Side-chain edits in a minibinder against a hemerythrin domain-containing protein

Our target is a hemerythrin domain-containing protein from the Sinorhizobium/Ensifer group, or possibly one domain of it: MSKKRAGSTARRLHQDKSTGARLMAGRETMQRSRMLETGYDALLELCDRLEAIADALPNAIDVTRYDEIANTLVPTLGSLHELEEQVLFRQLRLQPDGRNVTTLIERLRAEHAHDEKAAADVAEVLRELLHGRCRLSWDAIGYMLRALFESLRRHVATERLLLVESRRGACHA

Our starting design is a minibinder of 74 residues: MSEAERRRAIVEKVARALESLREDHGEFMSPEDSAELERIASELARTGNASKAYRLLLKLLDIVMKKAARELGQ

Folding the sequences together gives this model.
């Protein structure tokens, strides 16, 4: 029966092992993508909230909204950047096609540093507005807010494309 | 985008993140994080408030960060 059927049995075991390894790798890649997507969604929601503030200026300050953003913007961005280091950059380095990702990762890290500084500045401005100490004009505040959320949205969009391409590379490797 | 559309969008984001965490990682979550997921699910079912949905998303991100640390730190 199947025992003298070594070729068929060996091929089934080989196929099951190879198929199982591919399915597990695909699931792990999807799990990592979903982790990143939670971070992206949290940051994009902050971007929507920053835009709502910018659109409402110079109207009355919403104390609850300002306080919430001022306390969550920097930690949320930091969490996303950590996920990018642990998940996205790790996946980019595993690409098999000889593409030099070092320069790409360095550019993304430079964007992280720039955006973290801008986020800290925005958080401070929101706190200053809450306490009546902000010396910037309304136009300057609006520009600062829009520059940040536009930069963050573009950064997320870029990384989503890289994430999709990273998954395709892993499958073809 | 209208305010109602924004509320629906954030609720959908929370629902997707929650479903992903429960389906793909529930077995490997700490008991504390699993209990928090269930509390978040209950709160989401009752929320029509965009600010509350946002806070639920941040709680999910915290769980994601803890999970990533356990999985990648091992």
């Amino acid at each position: 029966m199947s025992k003298k059927r070594a070729g068929s049995t060996a091929r089934r075991l080989h196929q099951d092992k190879s198929t199982g390894a591919r399915l597990m790798a695909g699931r792990e890649t999807m799990q990592r993508s979903r982790m990143l997507e939670t971070g992206y969604d949290a940051l994009l929601e902050l971007c929507d909230r920053l835009e709502a503030i910018a659109d409402a200026l110079p109207n009355a300050i919403d104390v609850t909204r300002y306080d919430e953003i001022a306390n969550t913007l920097v930690p949320t961005l930091g969490s996303l950047h950590e996920l990018e280091e642990q998940v996205l950059f790790r996946q980019l380095r595993l690409q098999p096609d000889g593409r030099n990702v070092t320069t790409l990762i360095e550019r993304l890290r430079a964007e992280h540093a720039h955006d973290e500084k801008a986020a800290a500045d925005v958080a401070e401005v929101l706190r200053e507005l809450l306490h009546g100490r902000c010396r910037l004009s309304w136009d300057a505040i609006g520009y600062m807010l829009r520059a940040l959320f536009e930069s963050l949205r573009r950064h997320v969009a870029t990384e989503r494309l890289l994430l999709v391409e990273s998954r395709r590379g892993a499958c073809h490797a | 985008m209208s305010e109602a559309e924004r509320r629906r969008a954030i609720v959908e984001k929370v629902a997707r993140a929650l479903e992903s965490l429960r389906e793909d990682h529930g077995e490997f979550m700490s008991p504390e994080d699993s209990a928090e997921l269930e509390r978040i699910a209950s709160e989401l079912a009752r929320t029509g408030n965009a600010s509350k949905a946002y806070r639920l998303l941040l709680k999910l991100l915290d769980i994601v960060m803890k999970k990533a640390a356990r999985e990648l730190g091992q």

The site is helical. The target offers nonpolar surface at Met35, Ala42, Leu46, Leu83 and Val87, among the acids Asp41, Glu45, Glu68 and Glu82 and several arginines. The starting binder lays its third helix along this surface, while its first helix meets the target between Gln31 and Glu45.

Every structure and every change in binding here is computed, with outcomes reflecting how a model rates each predicted interface; nothing is measured. We compare each mutant with its parent, the best design up to that point.

1. We begin with p.Ser20Gln and p.Leu61Tyr, which together rank far worse. In the parent, binder Ser20 rests against target Arg34, and binder Leu61 fits between target Thr38 and Ser79. The mutant cannot be placed reliably, so we have no new contacts to read. A tyrosine may be too large for the leucine's space, but either edit could be responsible.

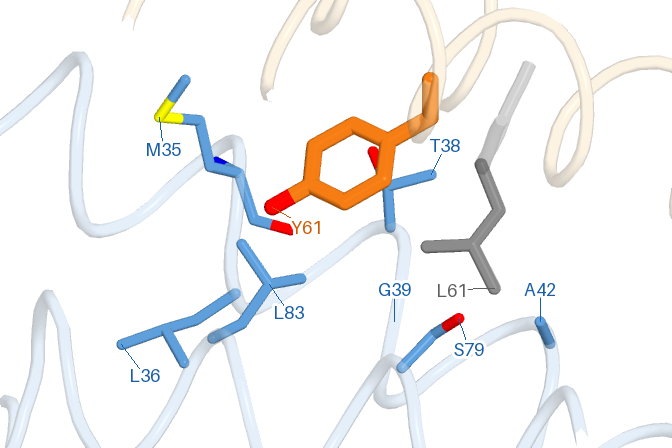
The p.Leu61Tyr edit is overlaid on the parent's pose near target Thr38 and Ser79, with the old side chain gray, the new one orange and target residues blue. Throughout, dashed lines are the polar contacts of just the one model drawn; the discussion ignores those that don't recur across predictions.

2. Next comes p.Met65Arg, and the calculation favors it. On the binder's third helix, Met65 lies against target Ser79, Glu82 and Leu83. Arginine gives up the leucine contact, keeps the others and forms a salt bridge with Glu82. Its long stem can pack much as methionine does, and the positive tip beside an acid probably supplies the gain. We carry this edit forward.

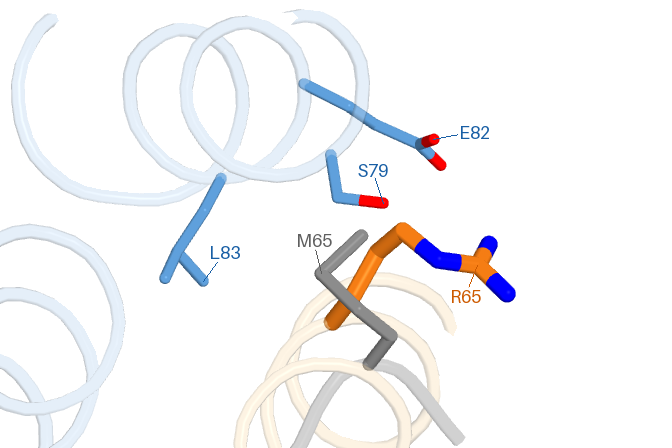
Here p.Met65Arg appears beside target Ser79, Glu82 and Leu83.

3. The pair p.Ser51Arg and p.Leu57Tyr is strongly disfavored. In the parent, binder Ser51 hydrogen-bonds to target Glu68, and binder Leu57 sits on target Asp41 and Ala42. No dependable arrangement emerges for the mutant. Arginine near a glutamate sounds attractive, but both edits add bulk to the third helix, and crowding is a plausible cost. We keep the parent.

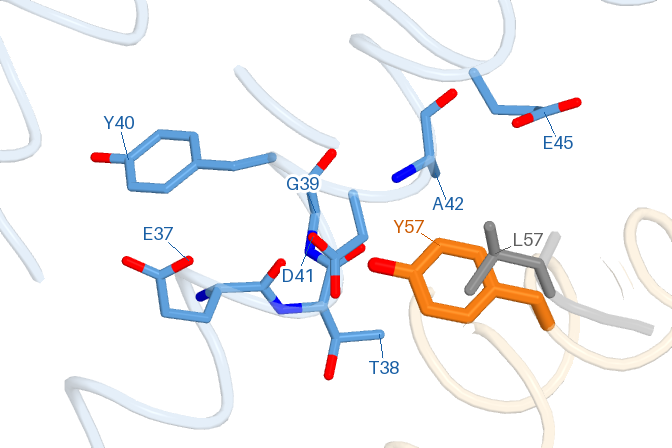
The p.Leu57Tyr edit is superposed on the parent's pose near target Asp41 and Ala42.

4. With p.His25Asn and p.Arg55Gly, the design ranks much worse. Binder His25 touches target Gln31 in the parent, and binder Arg55 makes a salt bridge with target Glu68. Neither replacement holds a lasting contact. Glycine also tends to loosen a helix, so the loss may involve the binder's own shape as well as its contacts.

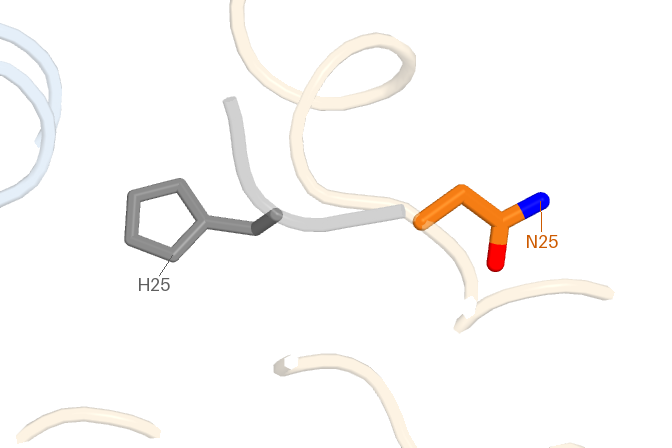
For p.His25Asn, the parent is overlaid on the mutant's pose, with no target residue near enough to draw.

5. On its own, p.Tyr54Gln is predicted to destabilize the complex severely. The binder's Tyr54, on the third helix, lies against target Glu45, Leu46, Arg49 and Glu68 and hydrogen-bonds to Thr72. Glutamine reaches only target Ala42 and Leu46, bonding to the alanine's backbone. The binder shifts: its Arg6 and Arg7 gain salt bridges, while its Lys13 loses one with target Glu45. The new pairings apparently cannot replace the ring's broad packing.

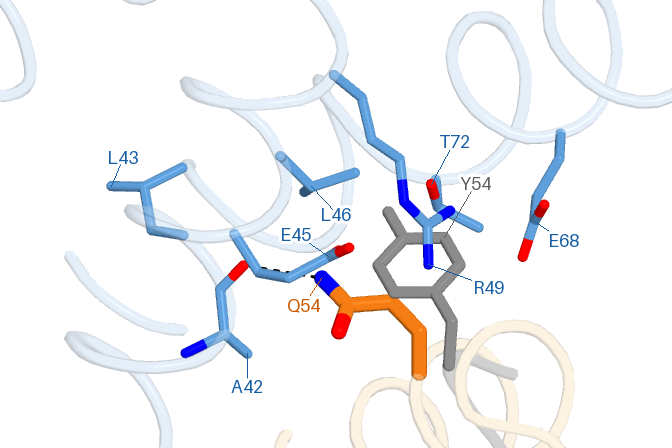
We see p.Tyr54Gln among target Ala42, Glu45, Leu46, Arg49 and Thr72.

6. At the same position, p.Tyr54Arg also ranks far worse. Arginine retains packing against target Glu45, Leu46 and Arg49 and forms salt bridges with Glu45 and Glu68. But it brings a positive charge close to target Arg49, and binder Lys13 again loses its bridge. Repulsion and competition for the glutamate may outweigh the gains, so the parent stays.

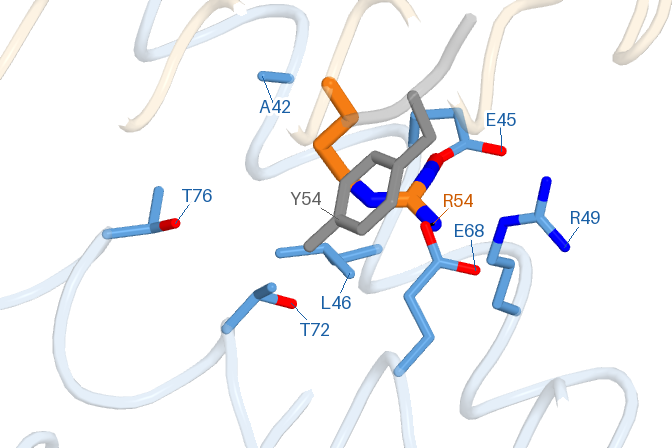
The p.Tyr54Arg edit is shown with target Glu45, Arg49 and Glu68.

7. Near the binder's C-terminus, p.Leu72Gln is heavily disfavored by the calculation. The parent's leucine leans on target Gln86 and Arg90, whereas the mutant's placement is uncertain. Those target residues have polar tips but carbon-rich stems, and the likely lesson is that this end of the helix depends on nonpolar packing.

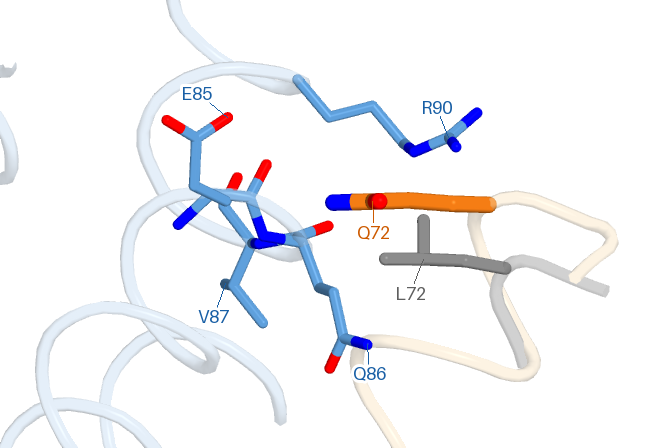
Here p.Leu72Gln is laid over the parent's pose beside target Gln86, Val87 and Arg90.

8. Combining p.Tyr54Phe with p.Glu71Val leaves the ranking essentially unchanged. Phenylalanine loses the hydrogen bond to target Thr72 and the contact with Glu68, but stays against Glu45, Leu46 and Arg49 and adds Ala42. Binder Glu71 only grazes target Arg32 and Met35, and valine finds no consistent partner. The hydroxyl looks dispensable, although the edits could be offsetting each other. This mutant is not carried forward.

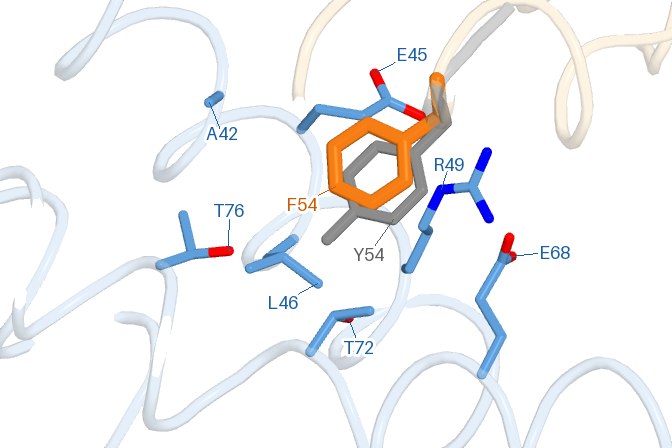
The p.Tyr54Phe edit appears among target Ala42, Leu46, Arg49 and Thr72.

9. The edits p.Asp24Glu and p.Ser51Pro rank far below the parent. Binder Asp24 normally pairs with target Arg34 and makes a backbone hydrogen bond with target Gln31, while binder Ser51 bonds to target Glu68. The mutant gives no trustworthy pose. A longer acid could upset the first arrangement, and proline removes a hydroxyl and constrains the backbone, but we cannot separate these effects.

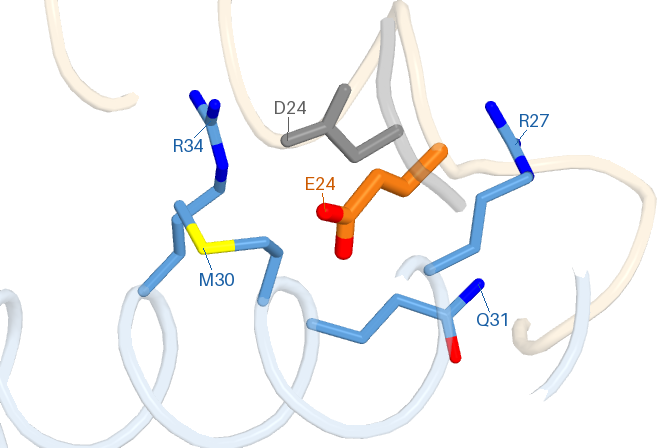
On the parent's pose, p.Asp24Glu is overlaid near target Gln31 and Arg34.

10. Together, p.Ala68Gln and p.Glu71Lys are predicted to destabilize the complex greatly. The binder's small Ala68 sits just within reach of target Met35, Leu83, Gln86 and Val87, and its Glu71 lies near target Arg32. The mutant docks differently, with its Gln68 brushing target Met24 and its Lys71 unengaged. Glutamine may lack room in the original pose, and lysine may be repelled by the arginine.

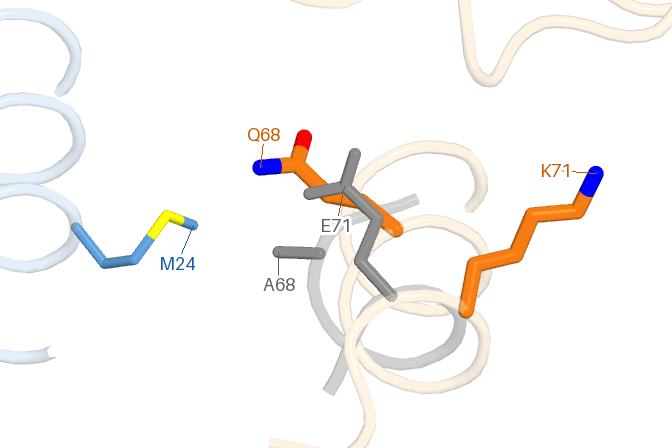
Both p.Ala68Gln and p.Glu71Lys are drawn with target Met24, the parent overlaid on the mutant's pose.

11. Now p.Tyr54Phe comes with p.Lys66Arg, and the mutant ranks better. The ring again trades tyrosine's hydrogen bond for a seat on target Ala42, Glu45, Leu46 and Arg49. Binder position 66 has no persistent contact as either lysine or arginine, so the contacts do not explain why this pair outranks mutant 8. Both edits enter the parent.

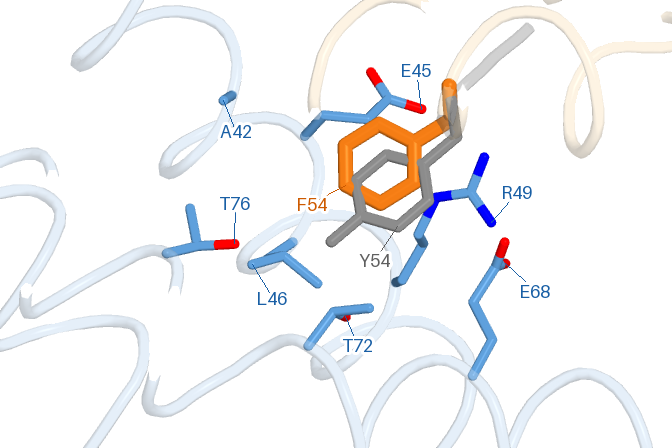
This view places p.Tyr54Phe beside target Ala42, Glu45, Leu46 and Arg49.

12. The pair p.Val64Phe and p.Lys67Val is predicted to stabilize the complex. Binder Val64 touches target Met35 and Leu83, while phenylalanine covers Met35 and Thr38. At binder position 67, the shorter valine largely withdraws from that methionine. On the first helix, binder Ser20 leaves target Arg34, binder Asp24 gains a salt bridge to it, and binder His25 engages target Gln31. A larger residue beside a smaller one may seat both helices better, though neither edit is tested alone. We carry both forward.

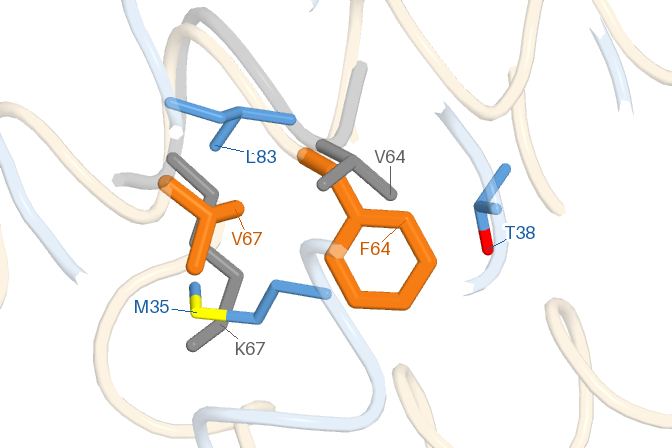
The edits p.Val64Phe and p.Lys67Val appear with target Met35, Thr38 and Leu83.

13. On the first helix, p.Ile10Tyr is strongly disfavored. Isoleucine rests against target Glu45, and tyrosine keeps that contact while adding a hydrogen bond. Elsewhere, binder Asp62 gains a bond to target Ser79, but binder Ser51 loses target Glu68 and binder Leu61 loses target Thr38. The larger ring may disturb the seating of the third helix, at a price the new bonds do not repay.

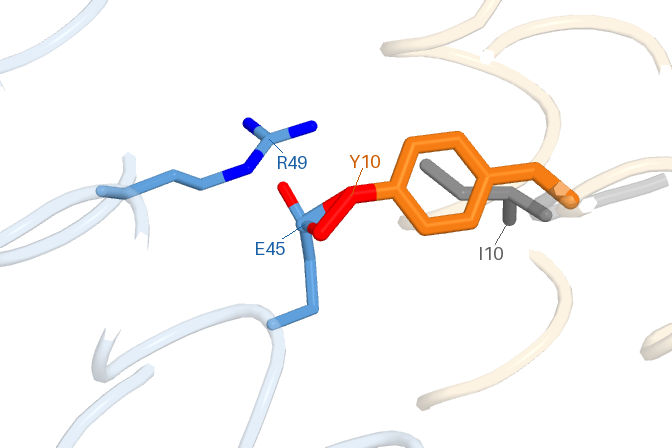
Here p.Ile10Tyr is drawn beside target Glu45 and Arg49.

14. With p.Ile10Asp and p.Arg65Leu, the mutant ranks much worse. Binder position 10 loses its contact with target Glu45, and position 65 loses both its packing and its salt bridge with target Glu82. The pose shifts, and the first helix gives up its hydrogen bonds to target Gln31. Both edits plausibly suit this acidic surface poorly, since one adds a negative charge and the other removes a positive one.

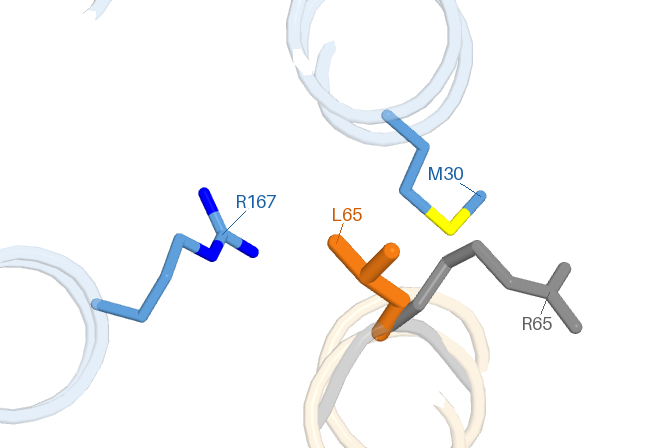
For p.Arg65Leu, the parent is superposed on the mutant's pose, with target Met30 and Arg167 drawn.

15. Taken alone, p.His25Asn ranks worse. Histidine packs against target Gln31 and Met35 and bonds to the glutamine's backbone, whereas asparagine merely skims Met35. Binder Leu72 also loses contacts with target Arg32, Val87 and Arg90. Asparagine seems too small to stand in for the ring. The drop is milder than in mutant 4, suggesting that p.Arg55Gly contributes there, although the parents differ.

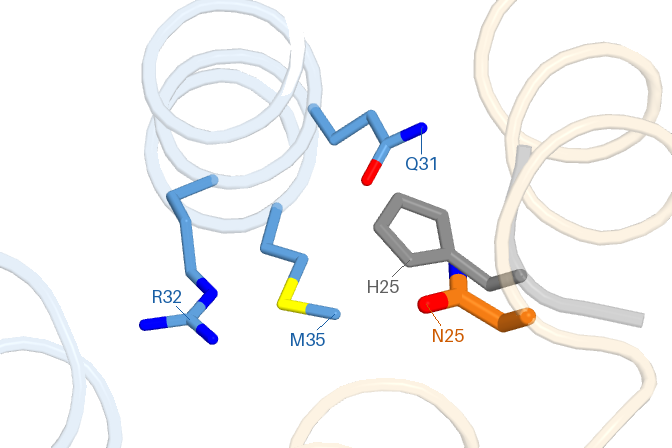
We see p.His25Asn with target Gln31, Arg32 and Met35.

16. The combination of p.Ser51Tyr and p.Val67Phe is sharply disfavored by the calculation. Binder Tyr51 replaces serine's bond to target Glu68 with one to the target's own Arg65, and packs against both residues and target Arg49. Binder Phe67 meets target Met35 more fully than valine does. Yet binder Asp24 and His25 lose their hydrogen bonds to target Gln31, so the added bulk may be levering the first helix out of place. The parent stands.

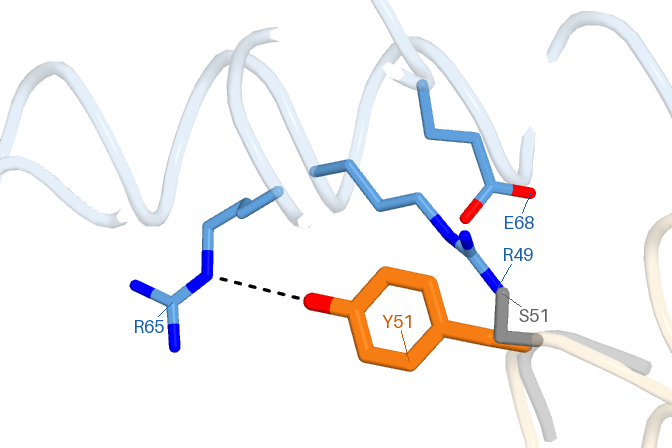
The p.Ser51Tyr edit is shown beside target Arg49, Arg65 and Glu68.

The best design overall is mutant 12, which carries p.Tyr54Phe, p.Val64Phe, p.Met65Arg, p.Lys66Arg and p.Lys67Val. It ranks far better than the start, and its interface is predicted with confidence.

Its sequence is: MSEAERRRAIVEKVARALESLREDHGEFMSPEDSAELERIASELARTGNASKAFRLLLKLLDIFRRVAARELGQ

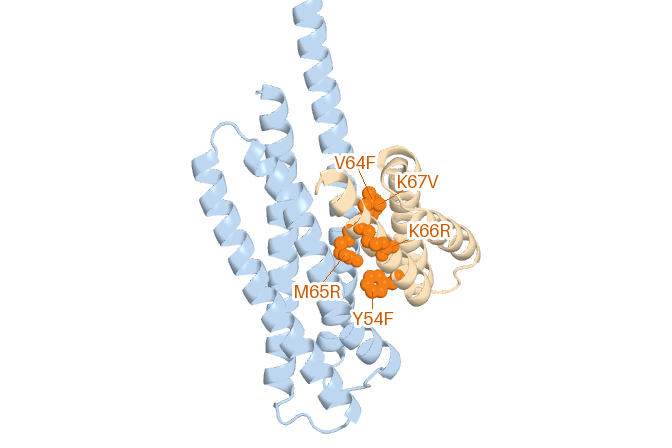
The whole final complex shows the target in pale blue, the binder in pale orange and the side chains that differ from the start as orange spheres.

So what does this target want? The predictions favor a nonpolar stripe along the binder's third helix: an aromatic ring at 54 against target Leu46 and Arg49, leucines at 57, 58 and 61, and Leu72 against target Gln86 and Arg90. They favor Phe64 with Val67 beside target Met35, and Phe54 with Arg66, each supported only as a pair.

Around that stripe, the preferred design matches polar partners. Binder Arg65 meets target Glu82, and binder Ser51 and Arg55 meet target Glu68. On the first helix, binder Ile10 rests on target Glu45, binder Asp24 pairs with target Arg34, and binder His25 holds target Gln31.

The predictions argue against glutamine or arginine at binder position 54, glutamine at 72, tyrosine at 10 and asparagine at 25. Less directly, the paired edits caution against bulk at 51, 57, 61 and 68, and against glycine or proline in the third helix. Above all, they favor keeping both helices seated, because a mutant can gain a hydrogen bond or salt bridge and still rank far worse.